Researcher: The target is Tubulin-specific chaperone A from Lactococcus.

Target sequence: MADKLRQRALLEENYYDDKRKYQRQKEAILEKENAFKRERSRLMENVYSLIPQSSHELQVLDDKMYQLNEAFLSETKRATRLLEDEVRALNSSFNTALNNLK

Starting binder: MTKSELVLLIVRDIKKNRKLIIKNSESWNVLNELVDMALGTVKEEDEEEYKKVLKEAEKILESN

Here is the predicted structure of the unmutated complex.
């Protein structure tokens, strides 16, 4: 009886430690997004200063900047999905472990 | 600001953007293409200046 209470307390402690770890990873992804937006804006300003006013060079630049934004967003979305998958697996393992203690 | 100086400023900005993304990712490859485009604008005007700027750009991108 007391051993099951201790085992439950340990499971809960480990679960919430892992949840805090995943929360920190989520916050790191958000900080990377914010940093990217700032640095991309600076990059765009400098690259636009480089371009002659011709339509073709402006189109090539716009395409490259669009590709950069889309690639970053795709990578960030994938990282978020992987993190969500890990959290779901953690929740499932925790619930199973609790049920085994009943 | 000269074109060479602007190109090197762009390379420094690209280095900062590289730190925010996964190496060899799609974003990484786009940034490499932007470096090539920026260096190309110098090469079109002055190949000797291009060689100097390229060497400096490589130094920037290889440093921490």
């Amino acid at each position: 009886m007391a051993d099951k209470l201790r085992q439950r307390a340990l499971l809960e402690e480990n679960y919430y430690d892992d949840k805090r770890k995943y929360q920190r990873q989520k916050e790191a992804i958000l900080e990377k997004e914010n940093a990217f937006k700032r640095e991309r804006s600076r990059l765009m300003e400098n690259v636009y200063s480089l371009i002659p006013q011709s339509s073709h060079e402006l189109q090539v630049l716009d395409d490259k900047m669009y590709q950069l934004n889309e690639a970053f967003l795709s990578e960030t979305k994938r990282a978020t999905r992987l993190l969500e998958d890990e959290v779901r697996a953690l929740n499932s393992s925790f619930n199973t472990a609790l049920n085994n203690l009943k | 600001m000269t074109k060479s100086e602007l190109v090197l400023l762009i390379v420094r900005d690209i280095k900062k953007n590289r730190k925010l993304i996964i190496k060899n990712s799609e974003s990484w490859n786009v940034l490499n293409e932007l470096v090539d485009m920026a260096l190309g604008t110098v090469k079109e005007e002055d190949e000797e200046e291009y060689k100097k700027v390229l060497k400096e750009a490589e130094k920037i991108l290889e440093s921490n």

Modeller: Every structure and binding outcome here comes from prediction, not measurement.

Researcher: Imagine a design that differs from the starting binder only by V7->L. How does its affinity compare?

Modeller: Predicted affinity is lower. V7, in the binder's first helix, rests against target L50. Leucine yields no reliable bound structure, perhaps because the longer side chain crowds that contact.

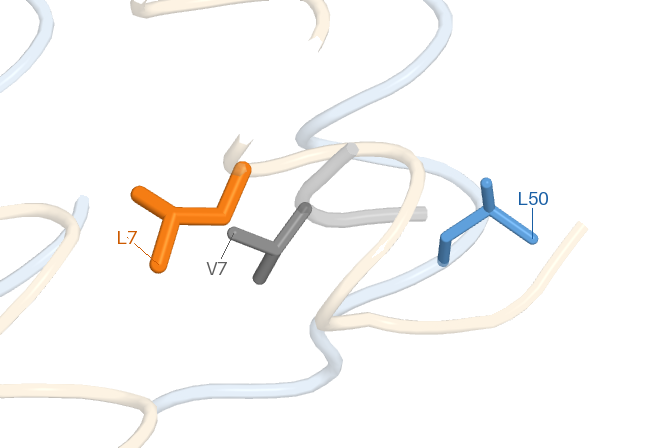
V7->L beside target L50, with the old side chain gray, the new one orange and the target residue blue. Each close-up shows one of several predicted models, with close polar atoms joined by dashes; only those that persist from model to model count as bonds in the text.

Researcher: How would you describe the impact of K3->F?

Modeller: Negative, most likely. Binder K3 also lies against target L50. An aromatic ring might seem a good partner for leucine, but the modelled complex becomes uncertain, leaving the cause unclear.

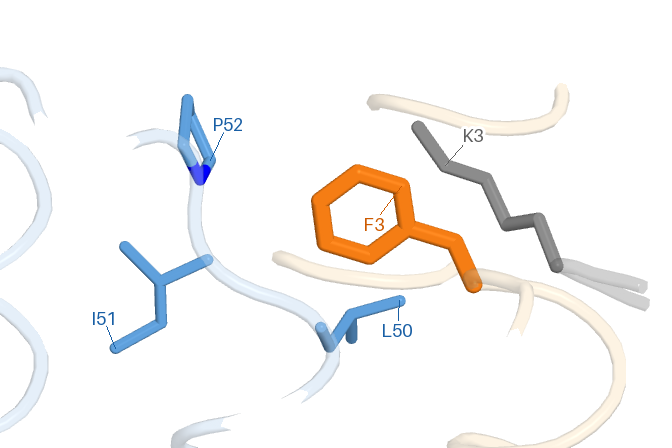
K3->F overlaid on the parent's pose, near target L50, I51 and P52.

Researcher: Is L31->Q worth it?

Modeller: Probably not; binding is predicted to fall. L31, in the binder's second helix, meets target L68. Glutamine gives no dependable placement, suggesting that an amide suits this hydrophobic contact poorly.

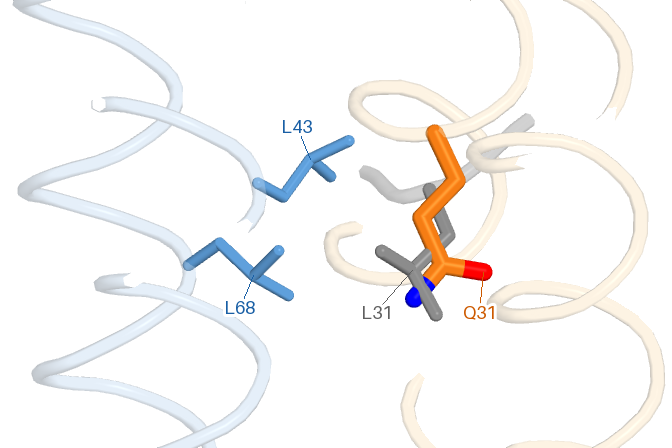
L31->Q with target L43 and L68.

Researcher: After V30->Q, how well does the design bind?

Modeller: Much less well, the prediction says. Binder V30 nestles against target Q67 and L68. With the longer, polar glutamine no convincing complex forms, so a compact hydrophobic group may matter here.

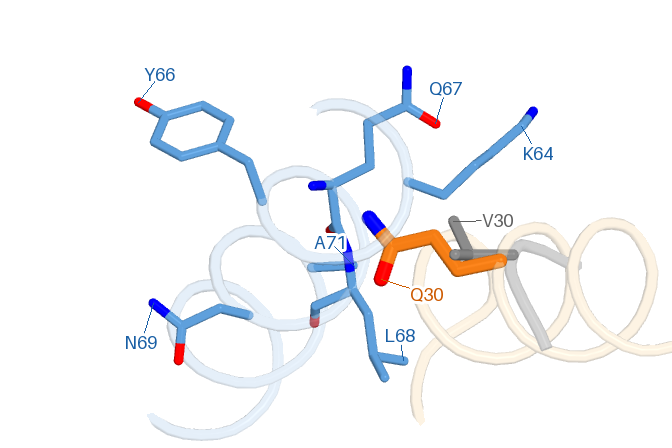
V30->Q overlaid on the parent's pose, near target K64, Q67, L68 and A71.

Researcher: Is binding diminished with S27->A?

Modeller: No, it is predicted to be greatly enhanced. S27, in the binder's second helix, hydrogen-bonds to target E75 and the backbone of F72. Alanine only grazes those two, L68 and A71, but binder I22 now settles against E75 and makes a backbone hydrogen bond to it. Removing the hydroxyl may free E75 for that loop residue. This design becomes the parent sequence for further swaps.

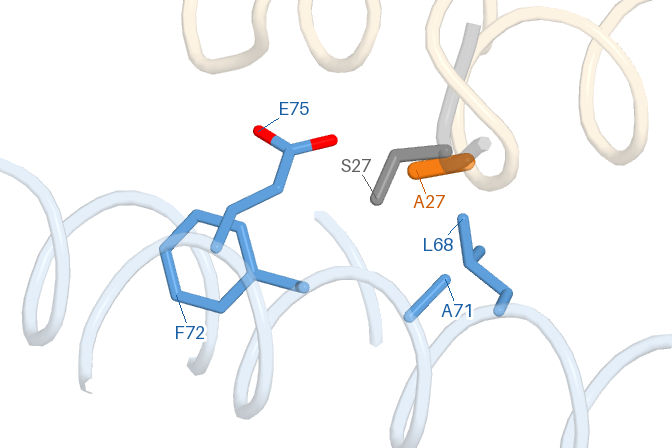
S27->A among target L68, A71, F72 and E75.

Researcher: How does affinity with L34->M compare with the parent sequence?

Modeller: It is predicted to be far lower. L34, in the binder's second helix, lies against target K64. Methionine leaves the docking uncertain; its flexible, unbranched chain may not reproduce leucine's fit.

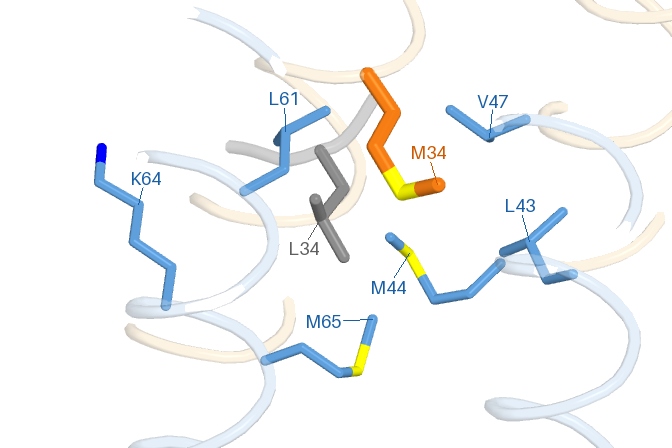
L34->M near target L61, K64 and M65.

Researcher: What impact does V30->W have?

Modeller: Strongly negative, most likely. In the parent sequence, V30 touches target K64 and L68, and tryptophan gives no trustworthy arrangement. Since glutamine also fares badly, limited room is a plausible explanation.

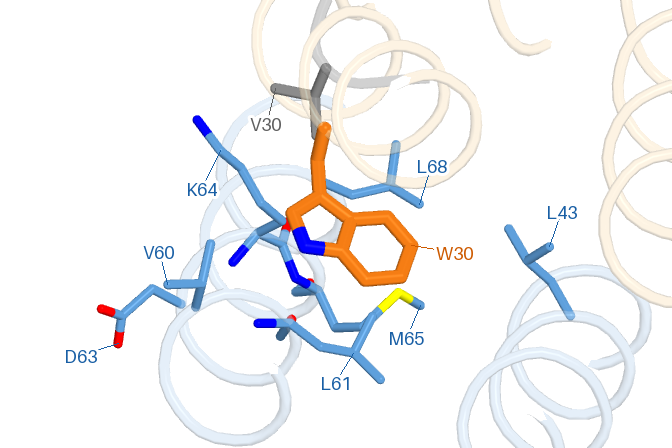
V30->W overlaid on the parent's pose, near target K64, M65 and L68.

Researcher: Is M37->I a worthwhile swap?

Modeller: Probably not; binding is predicted to fall sharply. M37, in the binder's second helix, presses on target L61, whereas isoleucine only brushes I51, E57 and L61. The shorter, branched chain seems to lack the reach.

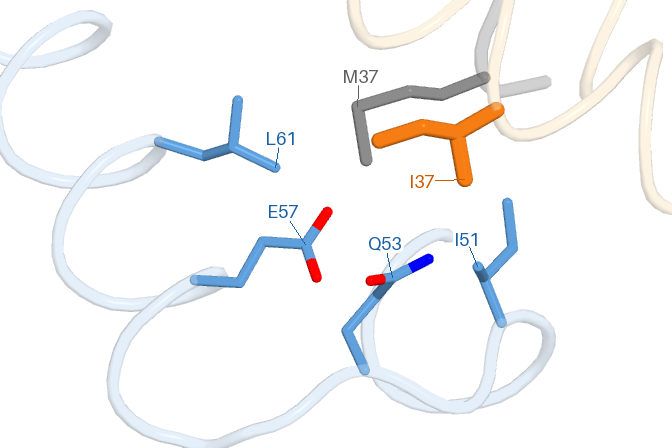
M37->I near target I51, E57 and L61, with the parent overlaid on the new pose.

Researcher: How well does the design bind after E26->I + V30->S?

Modeller: Far less well, by prediction. Binder E26 normally meets target A71, and V30 meets K64 and L68, but this design finds no settled position. Losing valine's hydrophobic surface could be responsible, though neither swap is isolated.

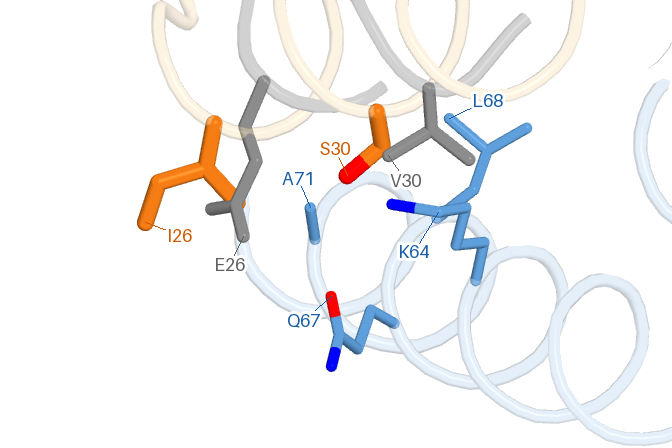
E26->I + V30->S with target K64, Q67, L68 and A71.

Researcher: Does L20->F + E26->Q diminish binding?

Modeller: Yes, predicted binding is diminished. At the end of the binder's first helix, F20 keeps leucine's contacts with target K32, A35, F36 and E39, adding F72 and a backbone hydrogen bond to K32. Binder Q26 stays on target A71. However, the binder's loop loses I21's contact with F72 and I22's hydrogen bond to E75, which may outweigh the additions.

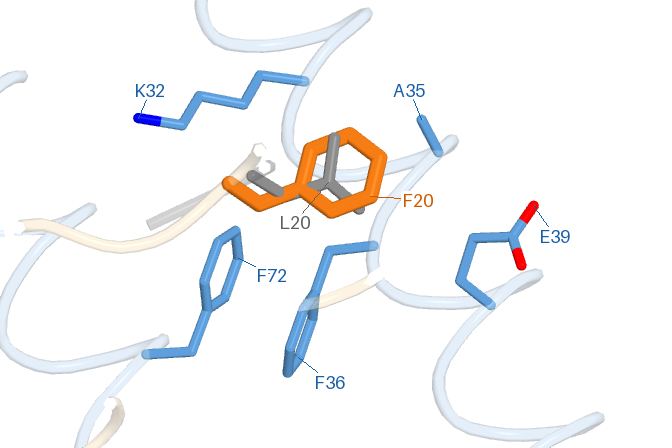
L20->F with target K32, A35, F36, E39 and F72.

Researcher: Suppose the only swap is E33->G. How does affinity compare?

Modeller: It is expected to be lower. Binder E33 forms a salt bridge with target K64, while glycine makes no lasting contact, and binder L20 also leaves target K32. Glycine may additionally loosen the second helix.

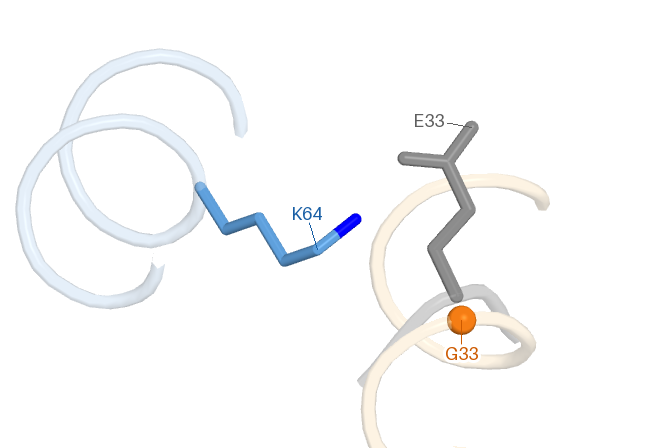
E33->G opposite target K64.

Researcher: How would you describe the effect of M37->W?

Modeller: Very negative, most likely. Methionine's contact with target L61 gives way to an uncertain complex. Taken with isoleucine, this suggests that the site prefers a slender, flexible chain.

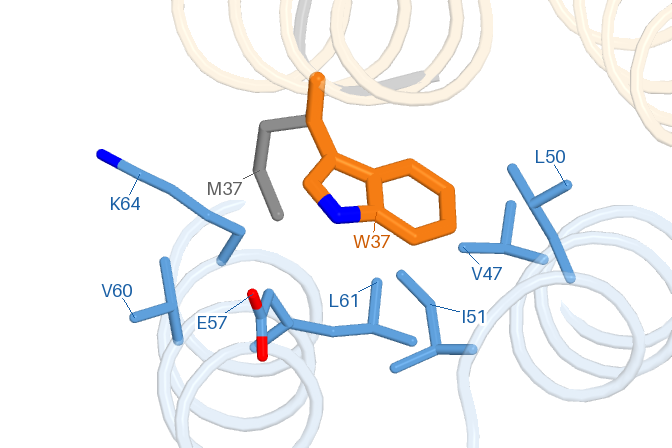
M37->W overlaid on the parent's pose, near target I51, V60 and L61.

Researcher: Is I10->L worth making?

Modeller: Probably not; a large drop in binding is predicted. I10, in the binder's first helix, contacts target N46, V47 and L50. Leucine trades N46 for L43, while binder K3 loses L50, and binder L6 and L9 lose N46. Binder E44 also nears the like-charged target E57. A small change in branching appears to disturb packing along the helix.

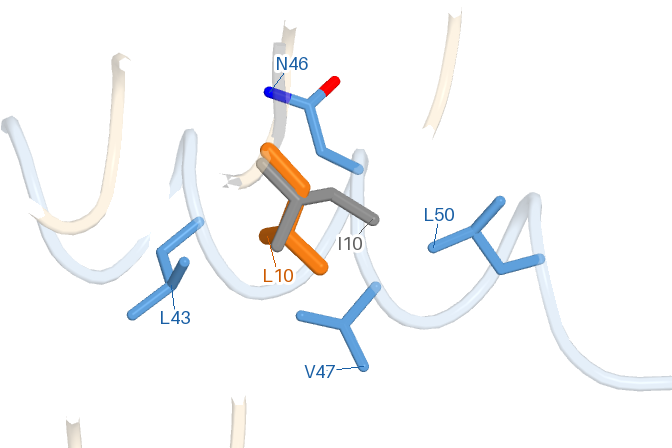
I10->L with target L43, N46, V47 and L50.

Researcher: After N17->L + E26->K, how well does it bind?

Modeller: Far better than before, according to the prediction. N17, in the binder's first helix, touches target E39 and hydrogen-bonds to its backbone. Leucine spreads across F36, E39, R40 and L43, while binder K26 keeps the contact with target A71. Binder I21 gains target F36 and binder M37 gains K64, though binder L20 loses E39. Broader hydrophobic packing is a plausible reason, but the swaps come together. Both join A27 in the parent sequence.

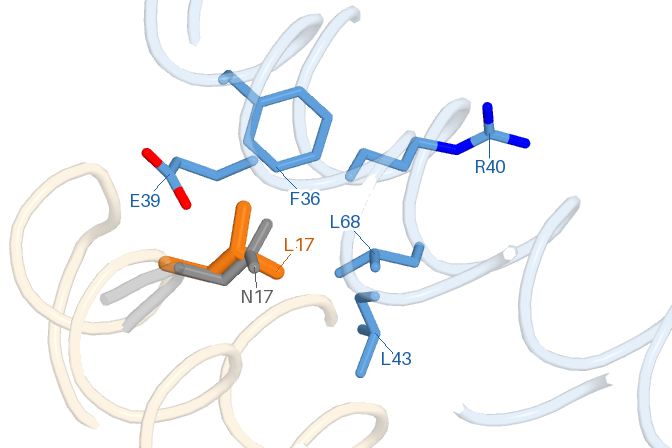
N17->L with target F36, E39, R40 and L43.

Researcher: Is binding diminished in the I10->N + L31->Y design?

Modeller: Yes, severely in the prediction, with no credible bound arrangement. Asparagine puts a polar group where binder I10 meets target N46, V47 and L50, and tyrosine adds bulk where binder L31 meets L68. Either could be at fault.

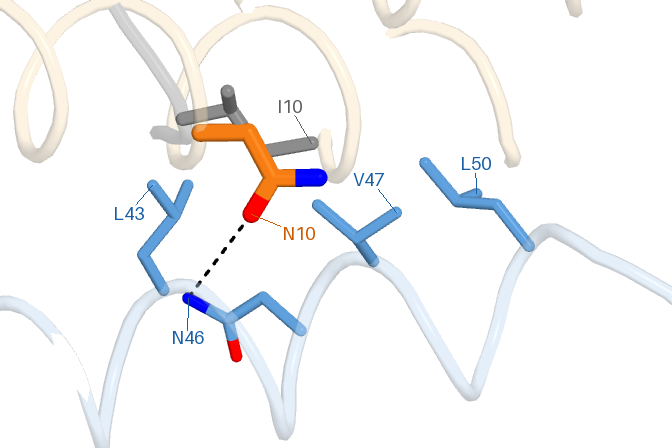
I10->N with target L43, N46, V47 and L50.

Researcher: Imagine the parent sequence with just I21->V. How does affinity compare?

Modeller: Predicted affinity is higher. I21, in the binder's loop, leans on target F36 and F72, which valine only skims. The lighter contact doesn't by itself explain the gain. V21 is carried into the parent sequence.

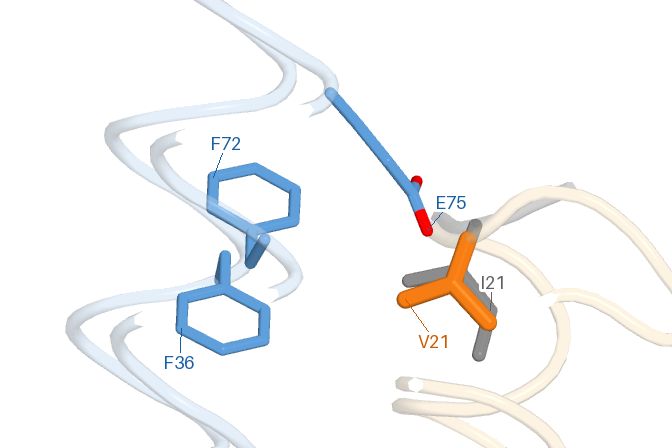
I21->V near target F36, F72 and E75.

Researcher: What is the impact of I22->Y?

Modeller: Negligible, most likely. Binder I22 sits against target E75, and tyrosine makes only glancing contact there. The ring seems to add nothing useful, so I22 stays.

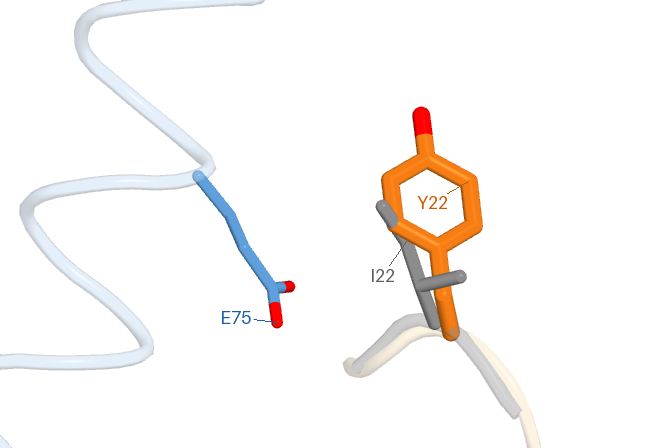
I22->Y beside target E75.

Researcher: Is K26->Q worth it?

Modeller: Not for binding; no change is expected, and K26 stays. Both side chains rest on target A71, so the positive charge seems dispensable. That points toward binder L17 as the source of the earlier paired gain, although removing glutamate could also contribute.

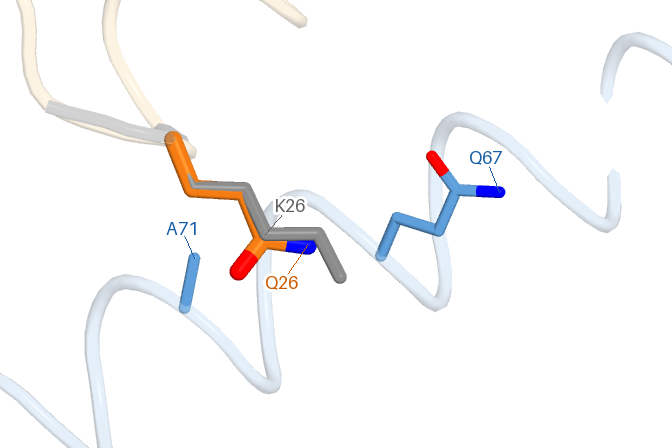
K26->Q with target Q67 and A71.

Researcher: How well does the design bind after L34->Y + A38->Y?

Modeller: Far less well, as modelled. Binder Y34 keeps leucine's contacts with target K64 and M65, adds L61, and hydrogen-bonds to the backbones of L61 and M65. Binder Y38 lies against target V47 and L50, where alanine scarcely reaches L50. Along the same helix, A27 gains target A71 and V30 trades K64 for Q67, while E33 loses its packing on K64 and M37 loses V60. The two rings may push the helix out of its better fit.

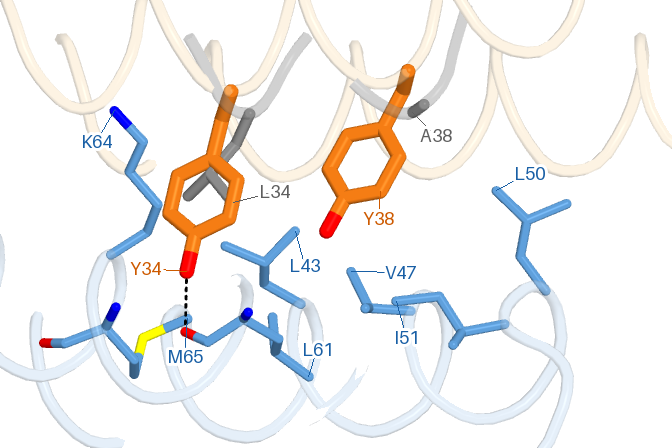
L34->Y + A38->Y with target V47, L50, L61, K64 and M65.

Researcher: Which design comes out best overall?

Modeller: The one carrying N17->L + I21->V + E26->K + S27->A. It is predicted to bind far better than the starting binder, with a confidently modelled interface.

Its sequence is: MTKSELVLLIVRDIKKLRKLVIKNSKAWNVLNELVDMALGTVKEEDEEEYKKVLKEAEKILESN

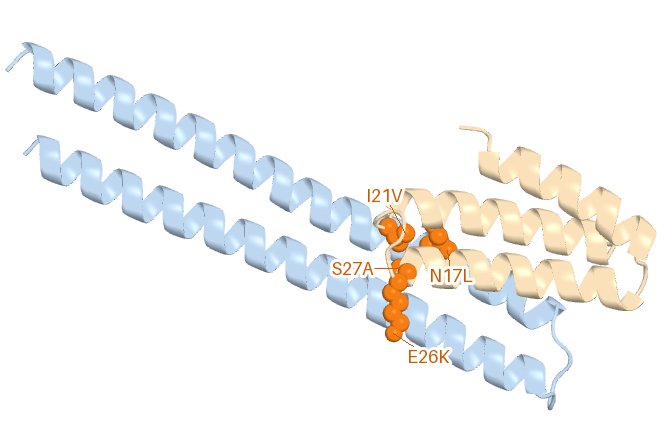
The final complex, with the target pale blue, the binder pale orange and the side chains changed from the start as orange spheres.

Researcher: What does this target want from a binder?

Modeller: The predictions favor closely fitted, mostly hydrophobic side chains on two helices. On the binder's first, they favor K3, V7 and I10 around target L50, and probably L17 against F36 and L43. On the second, they favor a small A27 near target F72, compact V30 and nonpolar L31 against L68, L34 against K64 and M65, flexible M37 against L61, and acidic E33 paired with K64. In the binder's loop, valine is preferred to isoleucine at 21, while binder positions 22 and 26 show some tolerance.

They disfavor polar groups or bulky rings at the closely packed positions, glycine at 33, and even modest changes of shape at 7, 10, 34 and 37. Extra contacts and hydrogen bonds don't guarantee better predicted binding, especially when neighboring residues lose their own.